Binder design against MOB kinase activator 3A

The target, MOB kinase activator 3A, has the sequence: MSHALKQVFNKDKTFRPKRKFEPGTQRFELHKKAQASLNAGLDLKVAVQLPPGEEQNDWVAVHVVDFFNRINLIYGTISDYCTEQSCPVMSGGPRYEYRWQDEHKYRKPTALSAPQYMNLLMDWIEVQINNEDIFPTNVGTPFPRNFLPVVKKILSRLFRVFVHVYIHHFDRITQMGSEAHVNTCYKHFYYFVKEFNLIDTKELEPLKEMTAQMCH

The starting binder is: KIKRVLDIFLRAQKTLRKELKKAKENGASKKIIKWYQQMIVFNKAIYLFNATPHLDDEELDKAVKKIDKIDQ

Co-folded model of the target and the binder:
């Protein structure tokens, strides 16, 4: 089970999870402590604000990578239940169908299964994050003019992962005891995109009611 | 590369600690001090959350030592 998941997420390597969290190890304890700190009722409206002395694009860039990693891990926990049979079309319930479009194999918007869509999505995001012309490694290297447009596209596509997980797989999340972590991640994501105006309000519609109940 | 992301979080942690110290010395409000304290906790949590699934044991030990040194 975990070996198949590792193979799917290891294709591009750089930002995909590489290590398992074996109970009783330092790695496991550090990860759980970090997760608990994120869940400890921090004021997330405050936590997303730009710190004094930080540049906005640096702050945005690190949060995009953080959300990619966190959302990738969340999806990974339920990916065994997101199959060609259970999710033959990538969707957010009966009202929202998400079609994949890129500049390669899928030049026209194409209906794919959820697992195919997620694999393409995570691969595509990792390519953007690894591109030094978009996400410079070196301090002092300026971000390109198209940085925010690329960020907006990444975050819009990551939002679709939340939509699919909440609507189609939240029973499994609850069964695993992970609902507080997933909800904290979504609240953080929501407050972040609102703080910096990074997702159009209309795109947030699929989770509008849930968001209103979680966030004020 | 994940190390770049971790380096940016380390930089942010140093800045937040420095600004918290200045804020306390300048008599800043309780609200401002709590803001910095929350950011420091949050930033460390994100740093470790990104380090633990991506670094080997030796790299992880080094990463923990780096951020613990800043928190001294």
């Amino acid at each position: 089970m975990s070996h198949a998941l590792k193979q799917v997420f290891n294709k591009d390597k750089t930002f995909r999870p590489k290590r398992k969290f074996e109970p009783g190890t330092q790695r496991f304890e550090l990860h759980k402590k970090a997760q608990a700190s994120l869940n400890a009722g921090l004021d997330l409206k405050v936590a997303v604000q730009l710190p004094p002395g930080e540049e906005q694009n640096d702050w945005v860039a690190v949060h995009v990578v953080d959300f990619f990693n966190r959302i990738n891990l969340i999806y990974g926990t339920i990916s065994d239940y997101c199959t060609e049979q259970s999710c033959p079309v990538m969707s957010g319930g009966p009202r929202y169908e998400y079609r994949w479009q890129d500049e390669h194999k899928y030049r026209k918007p194409t209906a794919l299964s959820a697992p195919q869509y997620m694999n393409l999505l995570m691969d595509w995001i990792e390519v953007q994050i690894n591109n030094e012309d978009i996400f410079p490694t070196n301090v002092g290297t300026p971000f390109p003019r198209n940085f925010l447009p690329v960020v907006k596209k990444i975050l819009s596509r990551l939002f679709r992962v939340f939509v699919h997980v909440y609507i189609h797989h939240f029973d499994r999340i609850t069964q695993m005891g992970s609902e507080a972590h997933v909800n904290t991640c979504y609240k953080h994501f929501y407050y972040f995109v609102k703080e910096f105006n990074l997702i159009d309000t209309k795109e947030l519609e699929p989770l509008k009611e849930m968001t209103a109940q979680m966030c004020h | 590369k994940i190390k770049r992301v971790l380096d940016i979080f380390l930089r942010a942690q140093k800045t937040l600690r420095k600004e918290l110290k200045k804020a306390k010395e300048n008599g800043a409000s309780k609200k401002i001090i709590k803001w910095y304290q929350q950011m420091i906790v949050f930033n460390k949590a994100i740093y470790l959350f990104n380090a633990t699934p991506h670094l080997d044991d030796e790299e992880l030990d080094k990463a923990v030592k780096k951020i613990d040194k800043i928190d001294q």

All structures and binding effects here are computed, not measured, and may be mistaken.

Binder Trp35 lies against target Val46, Gln49, Pro51 and Pro52, and binder Pro53 against target Pro17 and Phe21. What happens on mutating Trp35 to Lys and Pro53 to Met?

Result: The calculation strongly favors this design, which becomes the parent sequence for further mutations. Lys35 keeps the tryptophan's hydrogen bond to target Gln49, while Met53 extends to target His31 and Leu73. The longer nonpolar side chain may fill that surface better, but neither mutation can be credited alone.

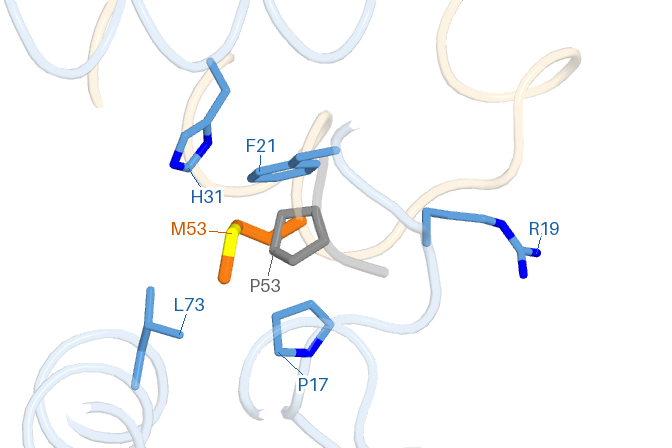
Pro53 to Met near target Pro17, Phe21, His31 and Leu73, with the old side chain gray, the new one orange and target residues blue. The close-ups each come from a single predicted structure, whose polar contacts are dashed; the text goes by what most predictions agree on, which may be fewer bonds.

In the binder's first helix, Phe9 touches target Trp59, Val62 and His63. How does Phe9 to Leu fare?

Result: It is expected to enhance affinity and is carried forward. Leu9 keeps the Val62 contact, and binder Arg4 gains contacts with target Asn138 and Val139. A smaller hydrophobic residue may let the helix settle more comfortably.

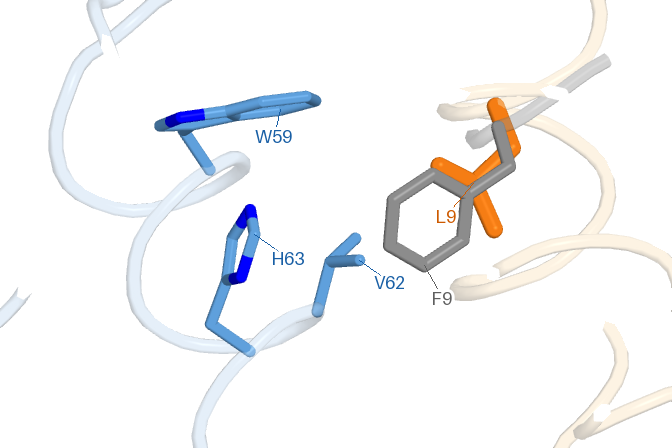
Phe9 to Leu beside target Trp59, Val62 and His63.

Binder Met53 now meets target His31, Asn69 and Leu73, while binder Asp56 only grazes target Arg19 and Arg27. What follows from Met53 to Asp with Asp56 to Gln?

Result: Predicted affinity is about the same, and the parent sequence stays. Both new residues make only marginal contact, which suggests that the methionine's packing is dispensable.

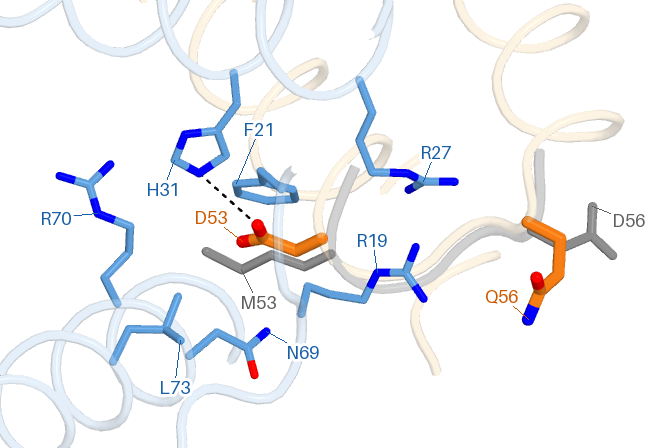
Met53 to Asp and Asp56 to Gln near target Arg19, Arg27, His31 and Leu73.

Binder Arg4 forms a salt bridge with target Asp58 and hydrogen bonds to the target loop spanning Pro136 to Thr141. Binder Asn50 hydrogen bonds to target Asp66 and Asn69. What about Arg4 to Lys with Asn50 to Asp?

Result: The calculation has no clear preference, so neither is kept. Lys4 loses the salt bridge but still bonds to the Pro136 backbone, and Asp50 sits near the similarly charged Asp66. These apparently poorer contacts do not explain the tolerance.

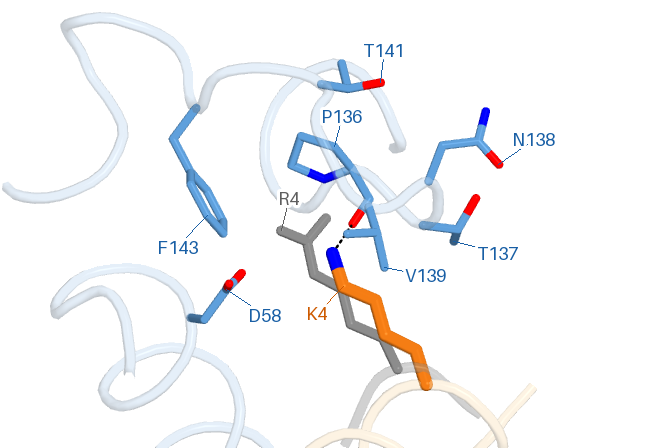
Arg4 to Lys beside target Asp58, Pro136, Thr137 and Asn138.

In the binder's second helix, Lys35 rests on target Val46 and hydrogen bonds to Gln49. What does Lys35 to Ile do?

Result: It is expected to reduce affinity greatly, and lysine stays. Ile35 still touches Val46, but its side chain cannot bond to Gln49, and binder Gln38 loses its hold on target Asp43. Both tryptophan and lysine can donate a hydrogen bond, which may be what this position needs.

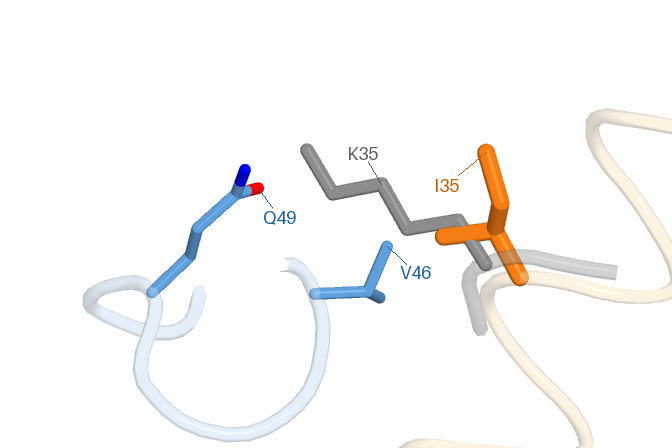
Lys35 to Ile beside target Val46 and Gln49.

Binder Lys1 touches target Asn130 and pairs with Glu132, while binder Ile8 lies against target Asp58 and Val62. How does a design with Lys1 to Met and Ile8 to Thr compare?

Result: It is favored by the calculation and becomes the parent sequence. Met1 settles on target Ile129 and Phe135, and Thr8 keeps the isoleucine's contacts while adding a hydrogen bond to Asp58. The hydrophobic contact, the polar bond or both could be responsible.

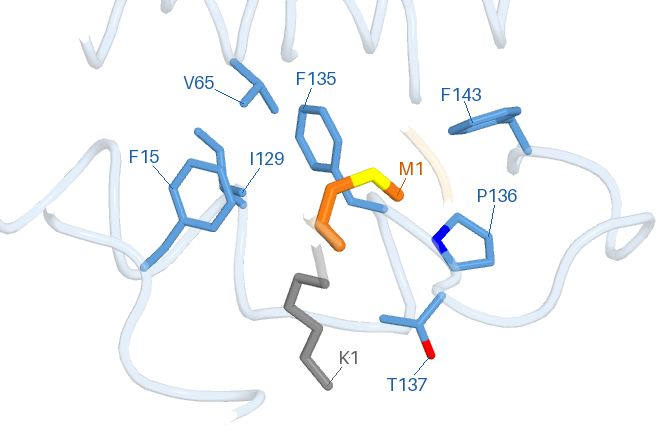
Lys1 to Met near target Ile129 and Phe135.

Further along the binder's first helix, Ala12 sits against target Pro51. What is the effect of Ala12 to Leu?

Result: The calculation disfavors it, so alanine remains. Leu12 also reaches target Glu54 and Trp59, but binder Thr8, Arg11 and Thr15 all lose contacts. The added bulk probably shifts its neighbors away from the target.

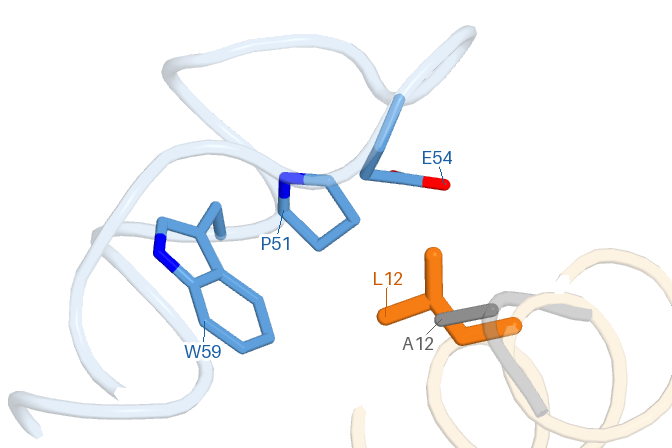
Ala12 to Leu beside target Pro51, Glu54 and Trp59.

Leu55, in a binder loop, hydrogen bonds through its backbone to target Arg27. What comes of Leu55 to His?

Result: Little change in affinity is expected, and leucine is retained. His55 keeps that bond and adds a backbone bond to target Arg19. Side chain identity may matter little where the main chain makes the contact.

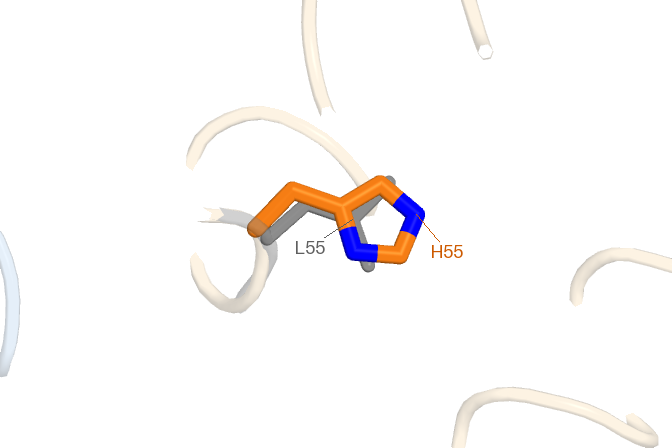
Leu55 to His in the binder, with no target residue near enough to be drawn.

Binder Arg4 engages target Asp58 and the Pro136 loop, and binder His54 hydrogen bonds to target Asn69. Where do Arg4 to Leu and His54 to Arg lead?

Result: The pair is expected to reduce affinity and is dropped. Arg54 preserves the Asn69 bond, whereas Leu4 only brushes the loop, and binder Thr8 parts from Asp58. Given the tolerance for lysine, losing a positive hydrogen bond donor at position 4 is a plausible cause, though it is not isolated.

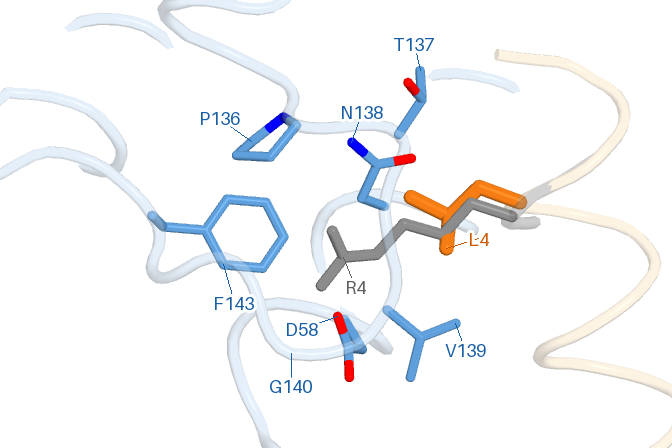
Arg4 to Leu near target Asp58, Pro136, Thr137 and Asn138.

Binder Met1 contacts target Ile129 and Phe135, and binder Val5 contacts target Val62 and Val65. What if the mutations are Met1 to Leu and Val5 to Leu?

Result: The calculation rates the two designs alike, and the parent sequence stands. Leu1 keeps only Phe135, while Leu5 adds target Ala61. These nonpolar surfaces seem to accept different hydrophobic shapes.

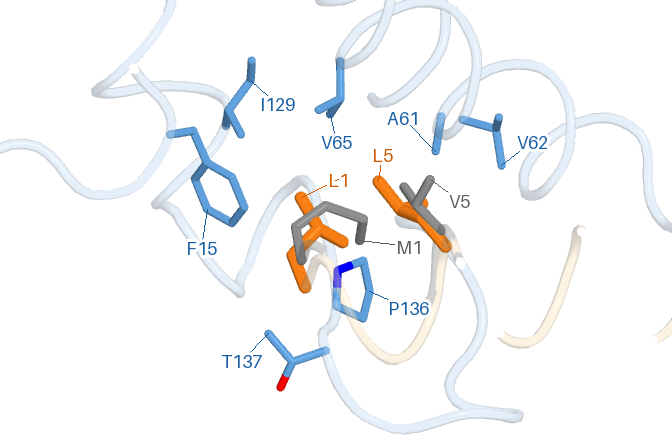
Met1 to Leu and Val5 to Leu near target Ala61, Val62, Val65 and Ile129.

Binder Gln38 bonds to the backbone of target Asp43, and binder Phe42 nestles among target Leu38, Leu42, Leu44, Ala47, Trp59, His63 and His188. How do Gln38 to Asn and Phe42 to Val turn out?

Result: Computed affinity hardly moves, and neither is adopted. Asn38 loses the hydrogen bond, and Val42 reaches only target Leu42 and Ala47. The contacts do not explain why so much packing can be spared.

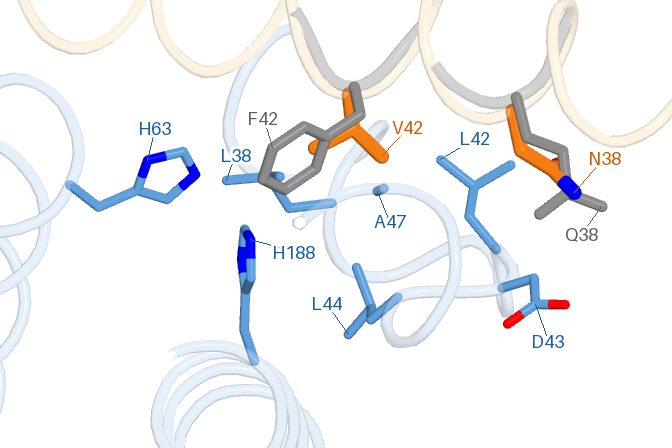
Phe42 to Val and Gln38 to Asn among target Leu38, Leu42, Asp43, Ala47 and His188.

Binder His54 bonds to target Asn69, while Leu60, in the binder's third helix, leans on target Arg27 and Leu30. What happens with His54 to Gln and Leu60 to Asp?

Result: This design is disfavored by the calculation and set aside. Gln54 has no lasting target contact, and Asp60 touches target Gln26 instead. The cost may come from the missing Asn69 bond, from replacing hydrophobic packing with a charge, or from both.

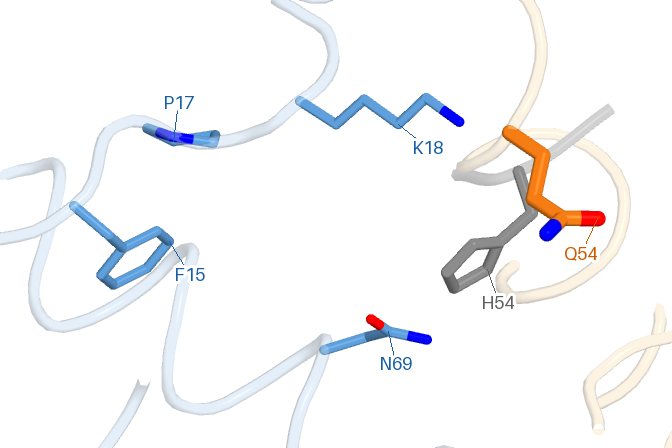
His54 to Gln near target Phe15, Pro17, Lys18 and Asn69.

In the binder's second helix, Ile46 meets target Leu38 and Asp66. How does Ile46 to Leu compare?

Result: It is neutral in the calculation, so isoleucine stays. Leu46 makes only glancing contacts, but binder Phe49 now reaches Asp66, perhaps compensating.

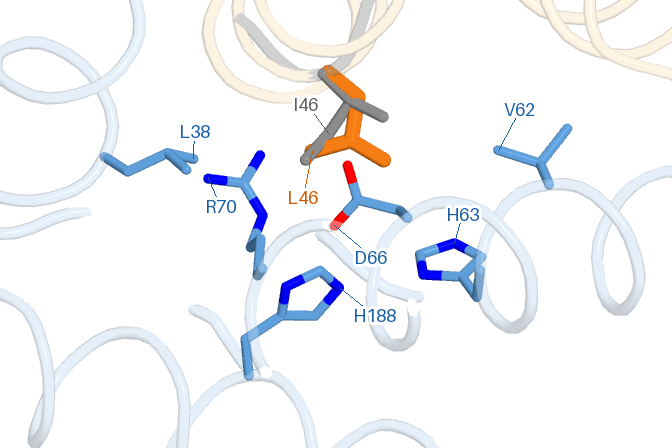
Ile46 to Leu near target Leu38, His63, Asp66 and Arg70.

Glu59, in the binder's third helix, has no persistent partner on the target. What does Glu59 to Gln bring?

Result: Affinity is expected to stay about level, and the parent sequence is unchanged. Gln59 finds no partner either, so this charge probably matters little to the interface.

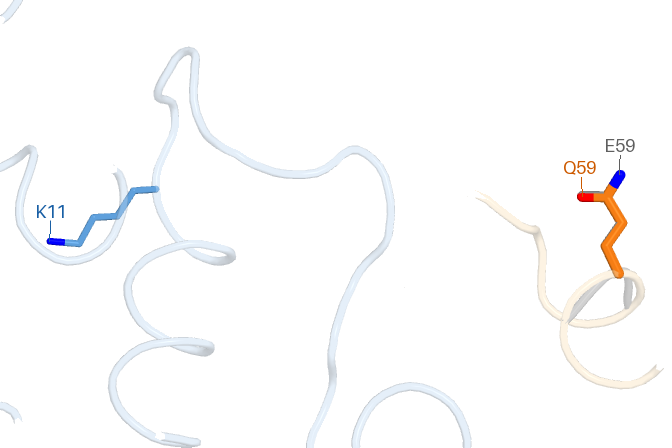
Glu59 to Gln with target Lys11.

Binder Ala45 touches target Ala34 and Leu38, and binder Asn50 bonds to target Asp66 and Asn69. What about Ala45 to Val with Asn50 to Asp?

Result: The design is neither favored nor disfavored, and is not carried forward. Val45 adds target Ser37, while Asp50 keeps the Asn69 bond but places negative charge by Asp66. Both designs containing Asp50 are neutral, so any repulsion may be small or offset by the accompanying mutation.

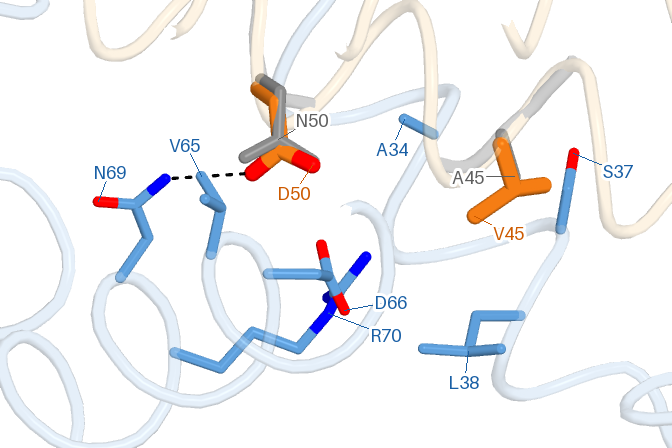
Ala45 to Val and Asn50 to Asp near target Ala34, Ser37, Asp66 and Asn69.

Binder Arg4 links target Asp58 to the Pro136 loop, and binder Leu9 lies against target Trp59 and Val62. What follows from Arg4 to Pro with Leu9 to Lys?

Result: A large reduction in affinity is predicted, and the parent sequence stays. Pro4 touches only target Thr137, Lys9 makes little contact, and binder Thr8 loses Asp58. Proline cannot donate hydrogen bonds and lysine is poorly suited to a nonpolar patch, so either may contribute.

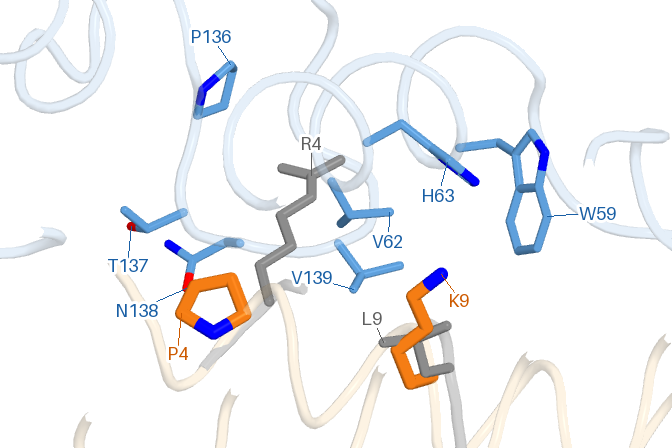
Arg4 to Pro and Leu9 to Lys near target Trp59, Val62, Pro136 and Thr137.

The best design overall, strongly favored over the start by the calculation, combines Lys1 to Met, Ile8 to Thr, Phe9 to Leu, Trp35 to Lys and Pro53 to Met: MIKRVLDTLLRAQKTLRKELKKAKENGASKKIIKKYQQMIVFNKAIYLFNATMHLDDEELDKAVKKIDKIDQ

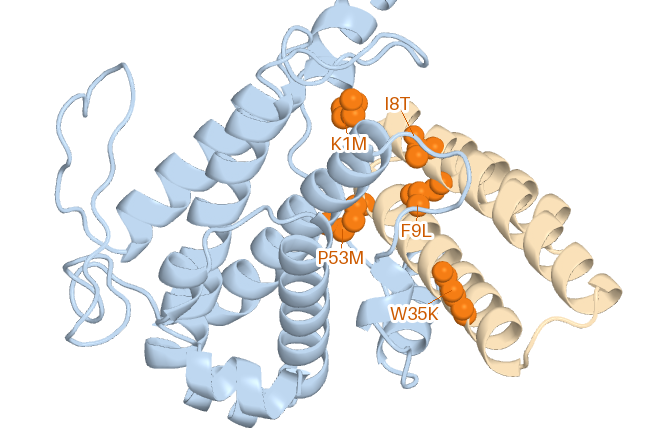
The final complex, with the target pale blue, the binder pale orange and side chains that differ from the start as orange spheres.

What, then, does this target want? At the binder's amino end and along its first helix, the predictions favor a hydrophobic residue at position 1 for target Phe135, a positive hydrogen bond donor at 4 for the Pro136 loop, and threonine at 8 beside target Asp58, although these readings rest on paired mutations. Single mutations support leucine over phenylalanine at 9, against target Val62, and a small residue at 12, against target Pro51.

Further along the binder, the predictions favor a donor such as lysine at 35 for target Gln49 and, less certainly, a partner for target Asn69 at 54 and a hydrophobic residue at 60 for target Leu30. Binder Phe42 and Met53 make broad contacts yet appear replaceable. The calculations argue against isoleucine at 35 and added bulk at 12, and they advise caution with leucine or proline at 4 and with charges at 9 or 60.